Engineer: A tyrosine sits on a strand of this site, near a run of glycines. The target is an IPT/TIG domain-containing protein from Streptomyces: MMTMSLQIDSIDPAQGKQGDQVTLTGTLLRAQALRWGEEEWEEGQWEGGGSKPGEAEIYFTVPEGEGTIQVVAVNGDEQSNAVEFTYV

The starting binder is an antibody Fv: VH: QVQLVQSGAEVKKPGASVKVSCKGSGYTFTDYDIHWVRQAPGQRLEWIGEIFPLLSYAKYNQKFKGRVTLTVDISASTAYMELSSLRSEDTAVYYCARTGYYDDGIALDIWGQGTLVTVSS VL: DVVMTQSPLSLPVTPGEPASISCRSSQSRLANRLARFLNWYLQKPGQSPQLLIYGASNRASGVPDRFSGSGSGTDFTLKISRVEAEDVGVYYCMQILHKPATFGQGTKVEIK

Folding the sequences together gives this model.
């Protein structure tokens, strides 16, 4: 059995405001949900799929908020490393 | 040459299941995901789902969730689509296709020849 | 689901004349990224679809330069500068950004 851990390799941009679009890149094909701070987003609040061999991208629109937010990809009890997004 | 070769046509009765195979050759099978698409007579193409061979992990069009299962056999470089509880409206040509990855795009660049599945009583 | 709408659905053309096919998506929160995931296919009679254009505007390998694609946001166009007999078939636009991936209705191009 081959498994690959969920991993966020990059977040771009890492700073922005409501309405900006963000791309996560990494080992993300198995992501079922995206955790934005204390909220967990289901598919439909983000979109994703393959982008290059061995990688996937996740896209989403920054919601209203403030401060620095932890972003984590999730599949059940499995979670990726966290990356940060900062409202400016 | 990069190609996808599918199993032959199937005739099934309502309520049965069908399993279509799709063998990839000429490339590293685990580097590319495989999509499944169908086309009923006179209808547009309809996306069924995709599978990532390295992970054996699939995503499905919710229209088919519960009736479709996508699997792979990496050692045989073969993907499979199984559709259960067949209905007459499932009569279609079923295609597999490989994702091509480009700097400025992503597309289904290599398609199998198609497999006709006929569901009739 | 994101709906792709093509126009026209039937396009009889005289050989050597241009053809133009429109494709529009329904509302998308990611419309500014849609072009990267907007593709055009030709399905010739009795054949599987073949990729013509990827990323809205890029010709796939081996596709003649009489085929071109353009567009952004939710509006896209495929053009054939001079239609040849081998160009007959059904043309589909497809988006693969939103799941489920979706295709337009198809545009049947035929020689009159």
């Amino acid at each position: 059995m081959m498994t690959m851990s969920l991993q966020i390799d990059s977040i771009d941009p890492a700073q922005g405001k409501q309405g900006d679009q963000v791309t996560l890149t990494g080992t993300l094909l198995r992501a079922q949900a995206l955790r934005w701070g204390e909220e967990e987003w289901e598919e439909g609040q983000w979109e994703g799929g393959g982008s290059k061999p061995g990688e996937a991208e996740i896209y989403f629109t920054v919601p209203e908020g403030e401060g620095t937010i932890q972003v984590v990809a999730v599949n059940g009890d499995e979670q990726s490393n966290a990356v940060e997004f900062t409202y400016v | 040459q990069v190609q996808l070769v599918q199993s032959g046509a199937e005739v099934k009765k309502p309520g049965a299941s069908v399993k279509v195979s799709c063998k990839g050759s000429g490339y590293t099978f685990t580097d590319y995901d495989i999509h499944w698409v169908r086309q009923a007579p006179g209808q547009r193409l309809e996306w069924i789902g995709e599978i990532f061979p390295l992970l054996s992990y699939a995503k499905y069009n919710q229209k088919f969730k519960g009736r479709v299962t996508l699997t792979v056999d990496i050692s045989a470089s073969t993907a499979y689509m199984e559709l259960s509880s067949l209905r007459s409206e499932d009569t279609a040509v079923y295609y597999c296709a490989r994702t091509g990855y480009y700097d400025d795009g992503i597309a289904l660049d290599i398609w199998g020849q198609g497999t006709l599945v006929t569901v009739s009583s | 689901d994101v709906v792709m709408t093509q126009s026209p659905l039937s396009l009889p053309v005289t050989p050597g004349e241009p053809a133009s096919i429109s494709c529009r998506s329904s509302q998308s929160r990611l419309a500014n990224r849609l072009a990267r995931f907007l593709n055009w296919y030709l399905q010739k009679p009795g054949q599987s679809p073949q990729l013509l254009i990827y990323g809205a505007s890029n010709r796939a390998s081996g596709v003649p330069d009489r085929f071109s694609g353009s567009g952004s946001g939710t509006d896209f166009t495929l053009k054939i500068s001079r239609v040849e007999a081998e160009d007959v078939g059904v043309y589909y636009c497809m988006q693969i950004l939103h799941k489920p991936a979706t295709f337009g209705q198809g545009t049947k191009v035929e020689i009159k």

Analyst: Every structure and binding outcome here is computed, with nothing measured. Numbering runs sequentially along each chain rather than by an antibody scheme. Binder residues carry VH or VL, and all others are the target's.

Engineer: Say whether VL R36->K + VL F37->T, in CDR-L1, raises binding.

Analyst: It doesn't; predicted binding is flat. VL R36 forms a salt bridge with target E57, and VL F37 rests against that tyrosine, Y59. Neither replacement keeps a steady contact. A new salt bridge between VL R29 and target E47 may offset the losses. The starting design remains the current lead.

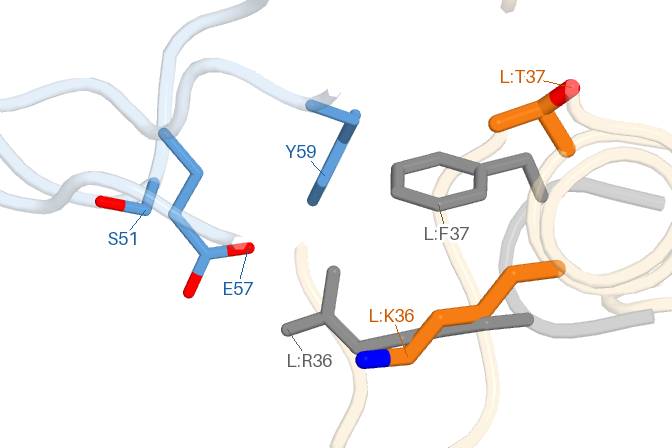
VL R36->K + VL F37->T, with old side chains in gray, new ones in orange, and target S51, E57 and Y59 in blue. Throughout, dashed lines are the polar contacts of just the one model drawn; the description keeps to bonds found in a majority of the models.

Engineer: Should I expect VL F37->Y to boost binding?

Analyst: No, expect no change. With its added hydroxyl, the residue hydrogen-bonds to target Y59 and lies against G49. However, the salt bridge from VL R36 to target E57 disappears, so the trade may be about even. The mutation is not kept.

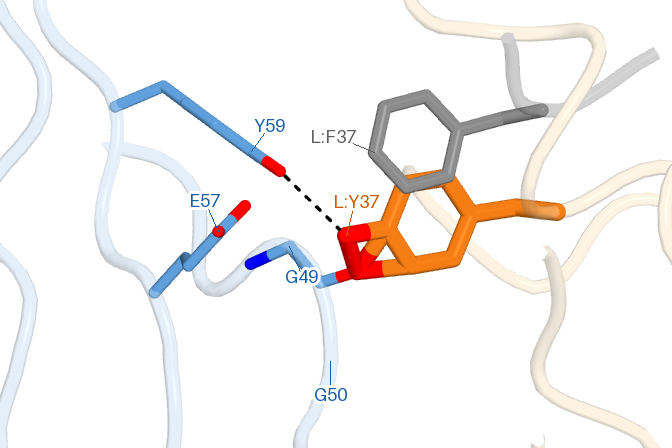
VL F37->Y beside target G49, G50, E57 and Y59.

Engineer: Predict the consequence of VH Y101->R + VL R33->P for target engagement.

Analyst: Probably no change. In CDR-H3, VH Y101 lies along target G50 through P53, whereas arginine touches only S51. In CDR-L1, proline keeps the contact VL R33 has with target Y59 but cannot supply its hydrogen bonds to Q21 and T23. The contacts don't explain why these losses cost so little. The current lead stands.

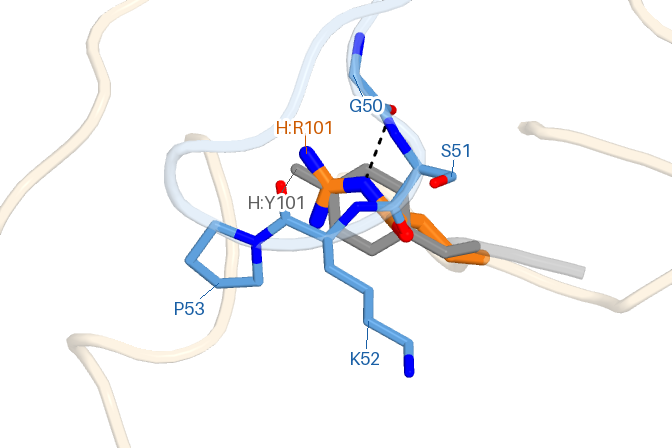
VH Y101->R beside target G50, S51, K52 and P53.

Engineer: What is the expected affinity change for the VH L55->V + VL R33->Q mutant?

Analyst: A large predicted increase, making this the current lead. In CDR-H2, the smaller valine still touches target M4 and R30 but leaves L29. Glutamine stays against target Y59, without arginine's hydrogen bonds to Q21 and T23. Elsewhere, VH D31 meets target P53 and VL R29 pairs with target E47. Both contacts also appear in the first mutant, whose outcome is flat, so they don't account for the gain. Neither mutation can be credited alone.

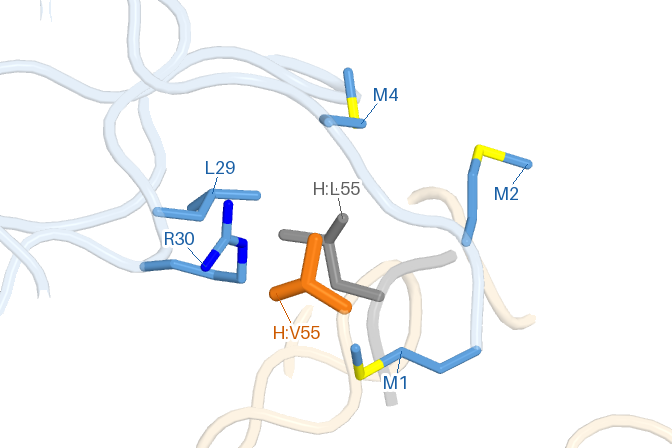
VH L55->V beside target M1, M2, M4, L29 and R30.

Engineer: Suppose VL L30->F were present. Would the Fv become a poorer binder?

Analyst: Yes, it is predicted to be poorer. Both residues touch target Q21, E47, Y59 and F60 from CDR-L1. With phenylalanine, though, target E47 loses its salt bridge to VL R29 and its hydrogen bond to the VL K99 backbone. The bulkier ring may unsettle its neighbours, and the current lead keeps leucine.

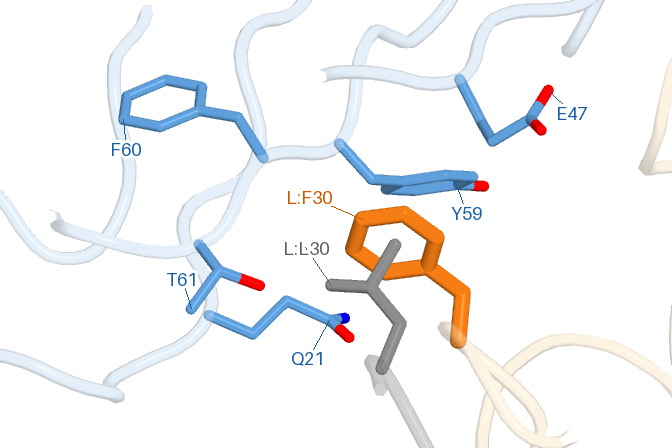
VL L30->F beside target Q21, E47, Y59, F60 and T61.

Engineer: Say whether VH L54->I raises binding.

Analyst: It doesn't; modelled binding is flat. This CDR-H2 leucine touches target M2 and M4, while isoleucine, which branches closer to the backbone, reaches only M4. That suggests the M2 contact is worth little. The current lead is unchanged.

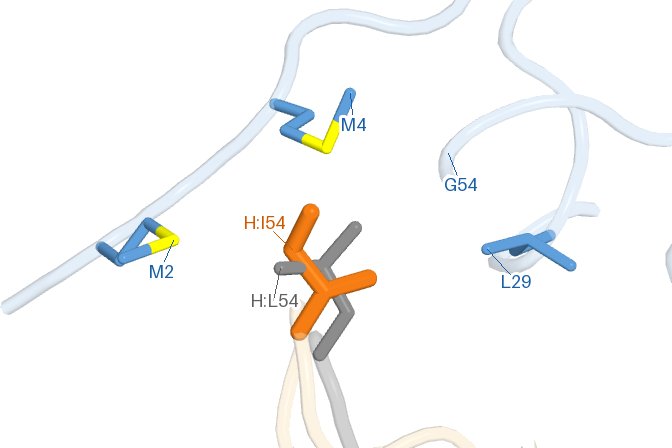
VH L54->I beside target M2, M4, L29 and G54.

Engineer: Should I expect VL L30->T + VL F37->R to boost binding?

Analyst: Yes, a boost is predicted, and both mutations join the current lead. Threonine gives up some of leucine's packing but stays against target Y59 and hydrogen-bonds to E47. Where phenylalanine touches only Y59, arginine also lies along G48 and G49, hydrogen-bonding to Y59 and the backbone of G49 and G50. Glycines leave their backbone accessible, which plausibly suits a long hydrogen-bond donor. VL L97 and VH K59 also gain bonds to the target backbone, at G48 and A31 respectively.

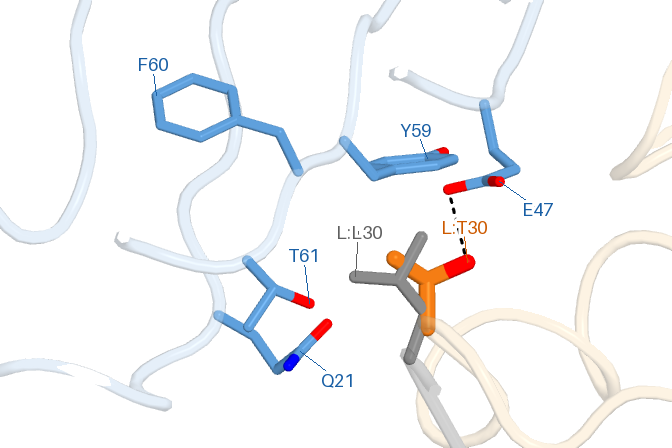
VL L30->T beside target Q21, E47, Y59, F60 and T61.

Engineer: Predict what the reversal VL R37->F does to target engagement.

Analyst: Much weaker engagement is expected, so arginine stays. Phenylalanine still touches target Y59, but its ring cannot hydrogen-bond to the glycine backbone. The bonds from VL T30 to target E47 and from VL L97 to target G48 go too. This mutant isolates the arginine and shows that, with threonine in place, the prediction depends heavily on it.

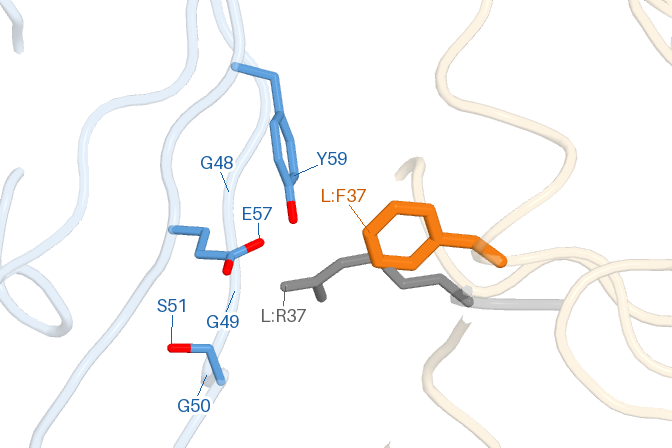
VL R37->F beside target G48, G49, G50, S51, E57 and Y59.

Engineer: What is the expected affinity change for VL Q33->I + VL K99->H?

Analyst: A large predicted decrease, and neither is kept. Isoleucine touches target Y59, as glutamine does. In CDR-L3, lysine's hydrogen bond to the target G48 backbone gives way to one between histidine's backbone and E47. VL R29 loses its hold on target E47, and VH K59 its bond to target A31. This pair alone cannot tell us which mutation is responsible.

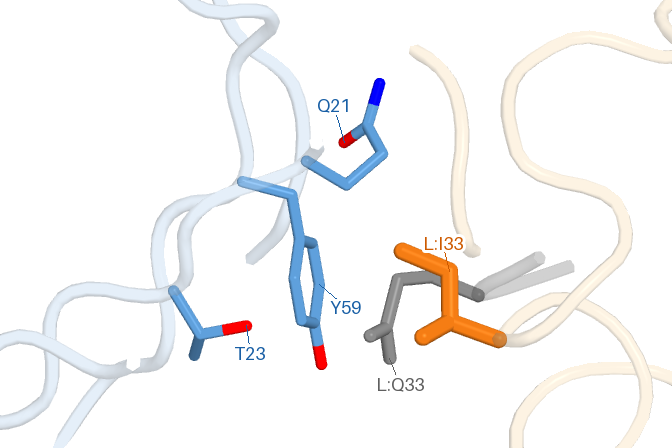
VL Q33->I beside target Q21, T23 and Y59.

Engineer: Suppose only VL Q33->I were present. Would that make a poorer binder?

Analyst: Yes, a far poorer one by prediction, so this mutation is damaging even without the histidine. Contact with target Y59 persists, but the same links to E47 and A31 vanish. Perhaps a branched, nonpolar side chain shifts CDR-L1 in a way that flexible, polar glutamine does not. Glutamine stays.

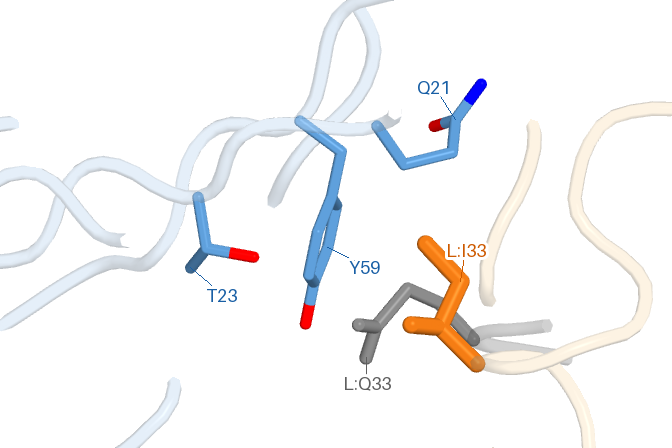
VL Q33->I with target Q21, T23 and Y59 nearby.

Engineer: Say whether VL T30->Y + VL R37->H raises binding.

Analyst: It doesn't; it lowers predicted binding. Tyrosine spreads over target Q21, E47, Y59 and F60 and bonds to the T61 backbone, but lacks threonine's bond to E47. Histidine, shorter than arginine, only grazes Y59 and misses the glycines. The broader packing apparently cannot repay the lost hydrogen bonds, and the current lead holds.

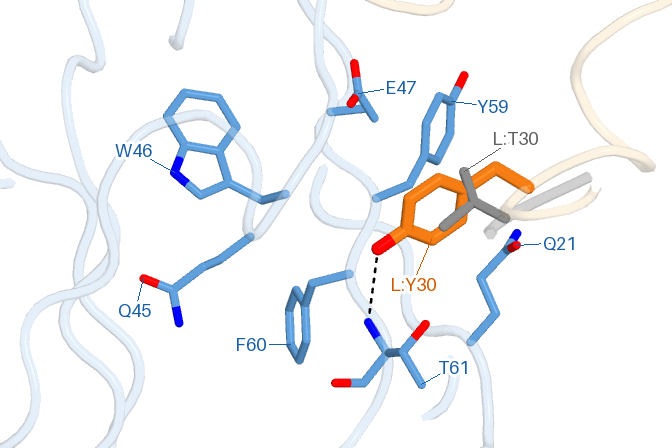
VL T30->Y beside target Q21, Q45, W46, E47, Y59, F60 and T61.

Engineer: Should I expect VL R29->L to boost binding?

Analyst: Yes, a boost is expected, and this becomes the current lead. This CDR-L1 position gives up its salt bridge to target E47. Leucine instead rests against Q45 and E47, while its backbone hydrogen-bonds to E47 and T61. VL H98 and the VL T30 backbone also gain bonds to target E47, though VL R37 loses its bond to target Y59. A better-seated loop may be worth more here than the charge pair.

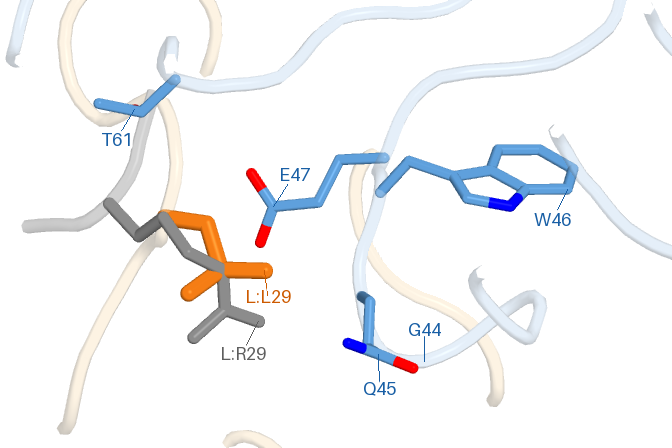
VL R29->L beside target G44, Q45, W46, E47 and T61.

Engineer: Predict the consequence of VL T30->F for target engagement.

Analyst: Weaker engagement is predicted, so threonine stays. Phenylalanine keeps the contacts with target Q21, Y59 and F60 and touches E47, but loses threonine's side-chain and backbone bonds to that glutamate. VL L29 also loses its backbone bond there. As in the earlier phenylalanine mutant at this position, a ring seems to disturb the bonding around target E47.

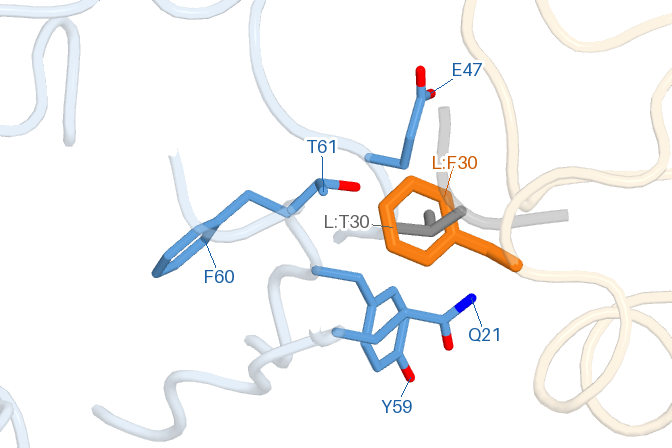
VL T30->F beside target Q21, E47, Y59, F60 and T61.

Engineer: What is the expected affinity change for VH Y57->I + VL L29->E?

Analyst: A large computed decrease. In CDR-H2, isoleucine keeps tyrosine's contact with target R30 but neither touches nor hydrogen-bonds to Q32. The new glutamate bonds to target T61 but loses leucine's packing against Q45 and E47, and VL T30 loses its bonds to target E47. Repulsion between the glutamates is plausible, although the two mutations' effects can't be separated. Neither is carried forward.

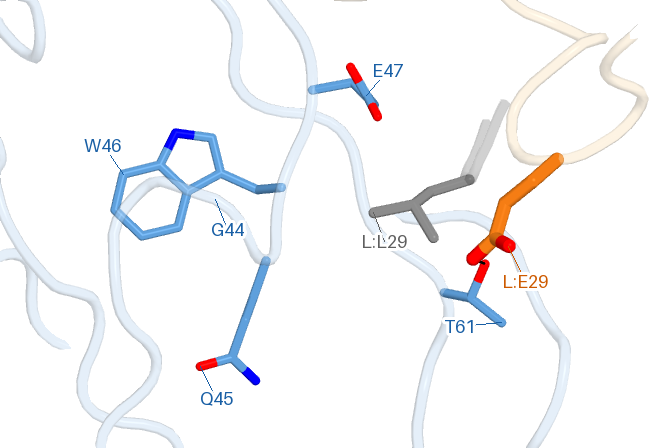
VL L29->E beside target G44, Q45, W46, E47 and T61.

Engineer: Suppose VL T30->L + VL Q33->I were present. Would the binder be poorer?

Analyst: Yes, it is modelled as far poorer. Leucine touches target Q21, E47 and Y59 without threonine's hydrogen bonds. Isoleucine keeps Y59 and adds Q21, but VL L29 loses its contact with target Q45 and its backbone bond to E47. The isoleucine is already costly alone in an earlier lead, so leucine's share is uncertain. The current lead stands.

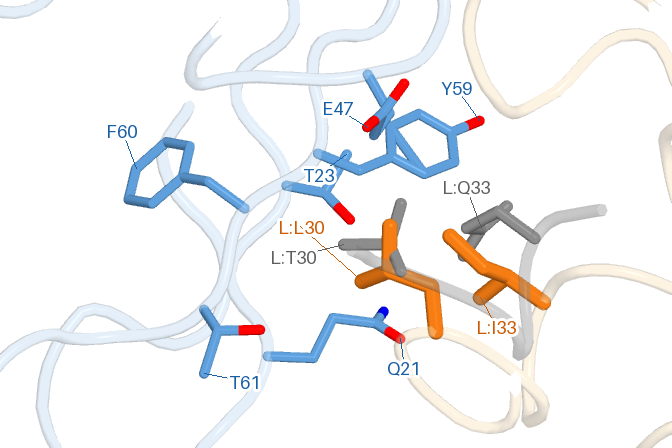
VL T30->L + VL Q33->I beside target Q21, T23, E47, Y59, F60 and T61.

Engineer: Which design ranks best overall?

Analyst: The one carrying VH L55->V + VL R29->L + VL L30->T + VL R33->Q + VL F37->R. It is predicted to bind far better than the start, with a confidently modelled interface: VH: QVQLVQSGAEVKKPGASVKVSCKGSGYTFTDYDIHWVRQAPGQRLEWIGEIFPLVSYAKYNQKFKGRVTLTVDISASTAYMELSSLRSEDTAVYYCARTGYYDDGIALDIWGQGTLVTVSS VL: DVVMTQSPLSLPVTPGEPASISCRSSQSLTANQLARRLNWYLQKPGQSPQLLIYGASNRASGVPDRFSGSGSGTDFTLKISRVEAEDVGVYYCMQILHKPATFGQGTKVEIK

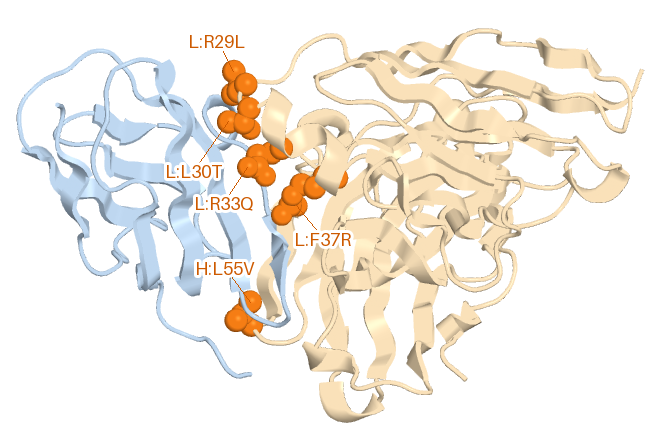
The whole final complex, with the target in pale blue, the binder in pale orange and side chains that differ from the start as orange spheres.

Engineer: What does this target want from a binder?

Analyst: The predictions favor packing around target Y59, combined with hydrogen bonds to E47 and the backbone of G48 to G50. CDR-L1 supplies much of this through long, hydrogen-bonding VL R37, small, polar VL T30, nonpolar VL L29 and neutral, polar VL Q33. VL L97, VL H98 and VL K99 add bonds to the same stretch.

On the other chain, the favored design sets nonpolar VH F52, VH L54 and VH V55 against the target patch of M4, L29 and R30. VH Y57 bonds to target Q32, VH K59 pairs with target E43, and VH Y101 covers target G50 to P53, though their individual worth is less clear.

The predictions argue against aromatic rings at VL 30, isoleucine at VL 33 and phenylalanine in place of VL R37. Histidine at VL 37, glutamate at VL 29 and isoleucine at VH 57 also look unfavorable, but only on the evidence of paired mutations.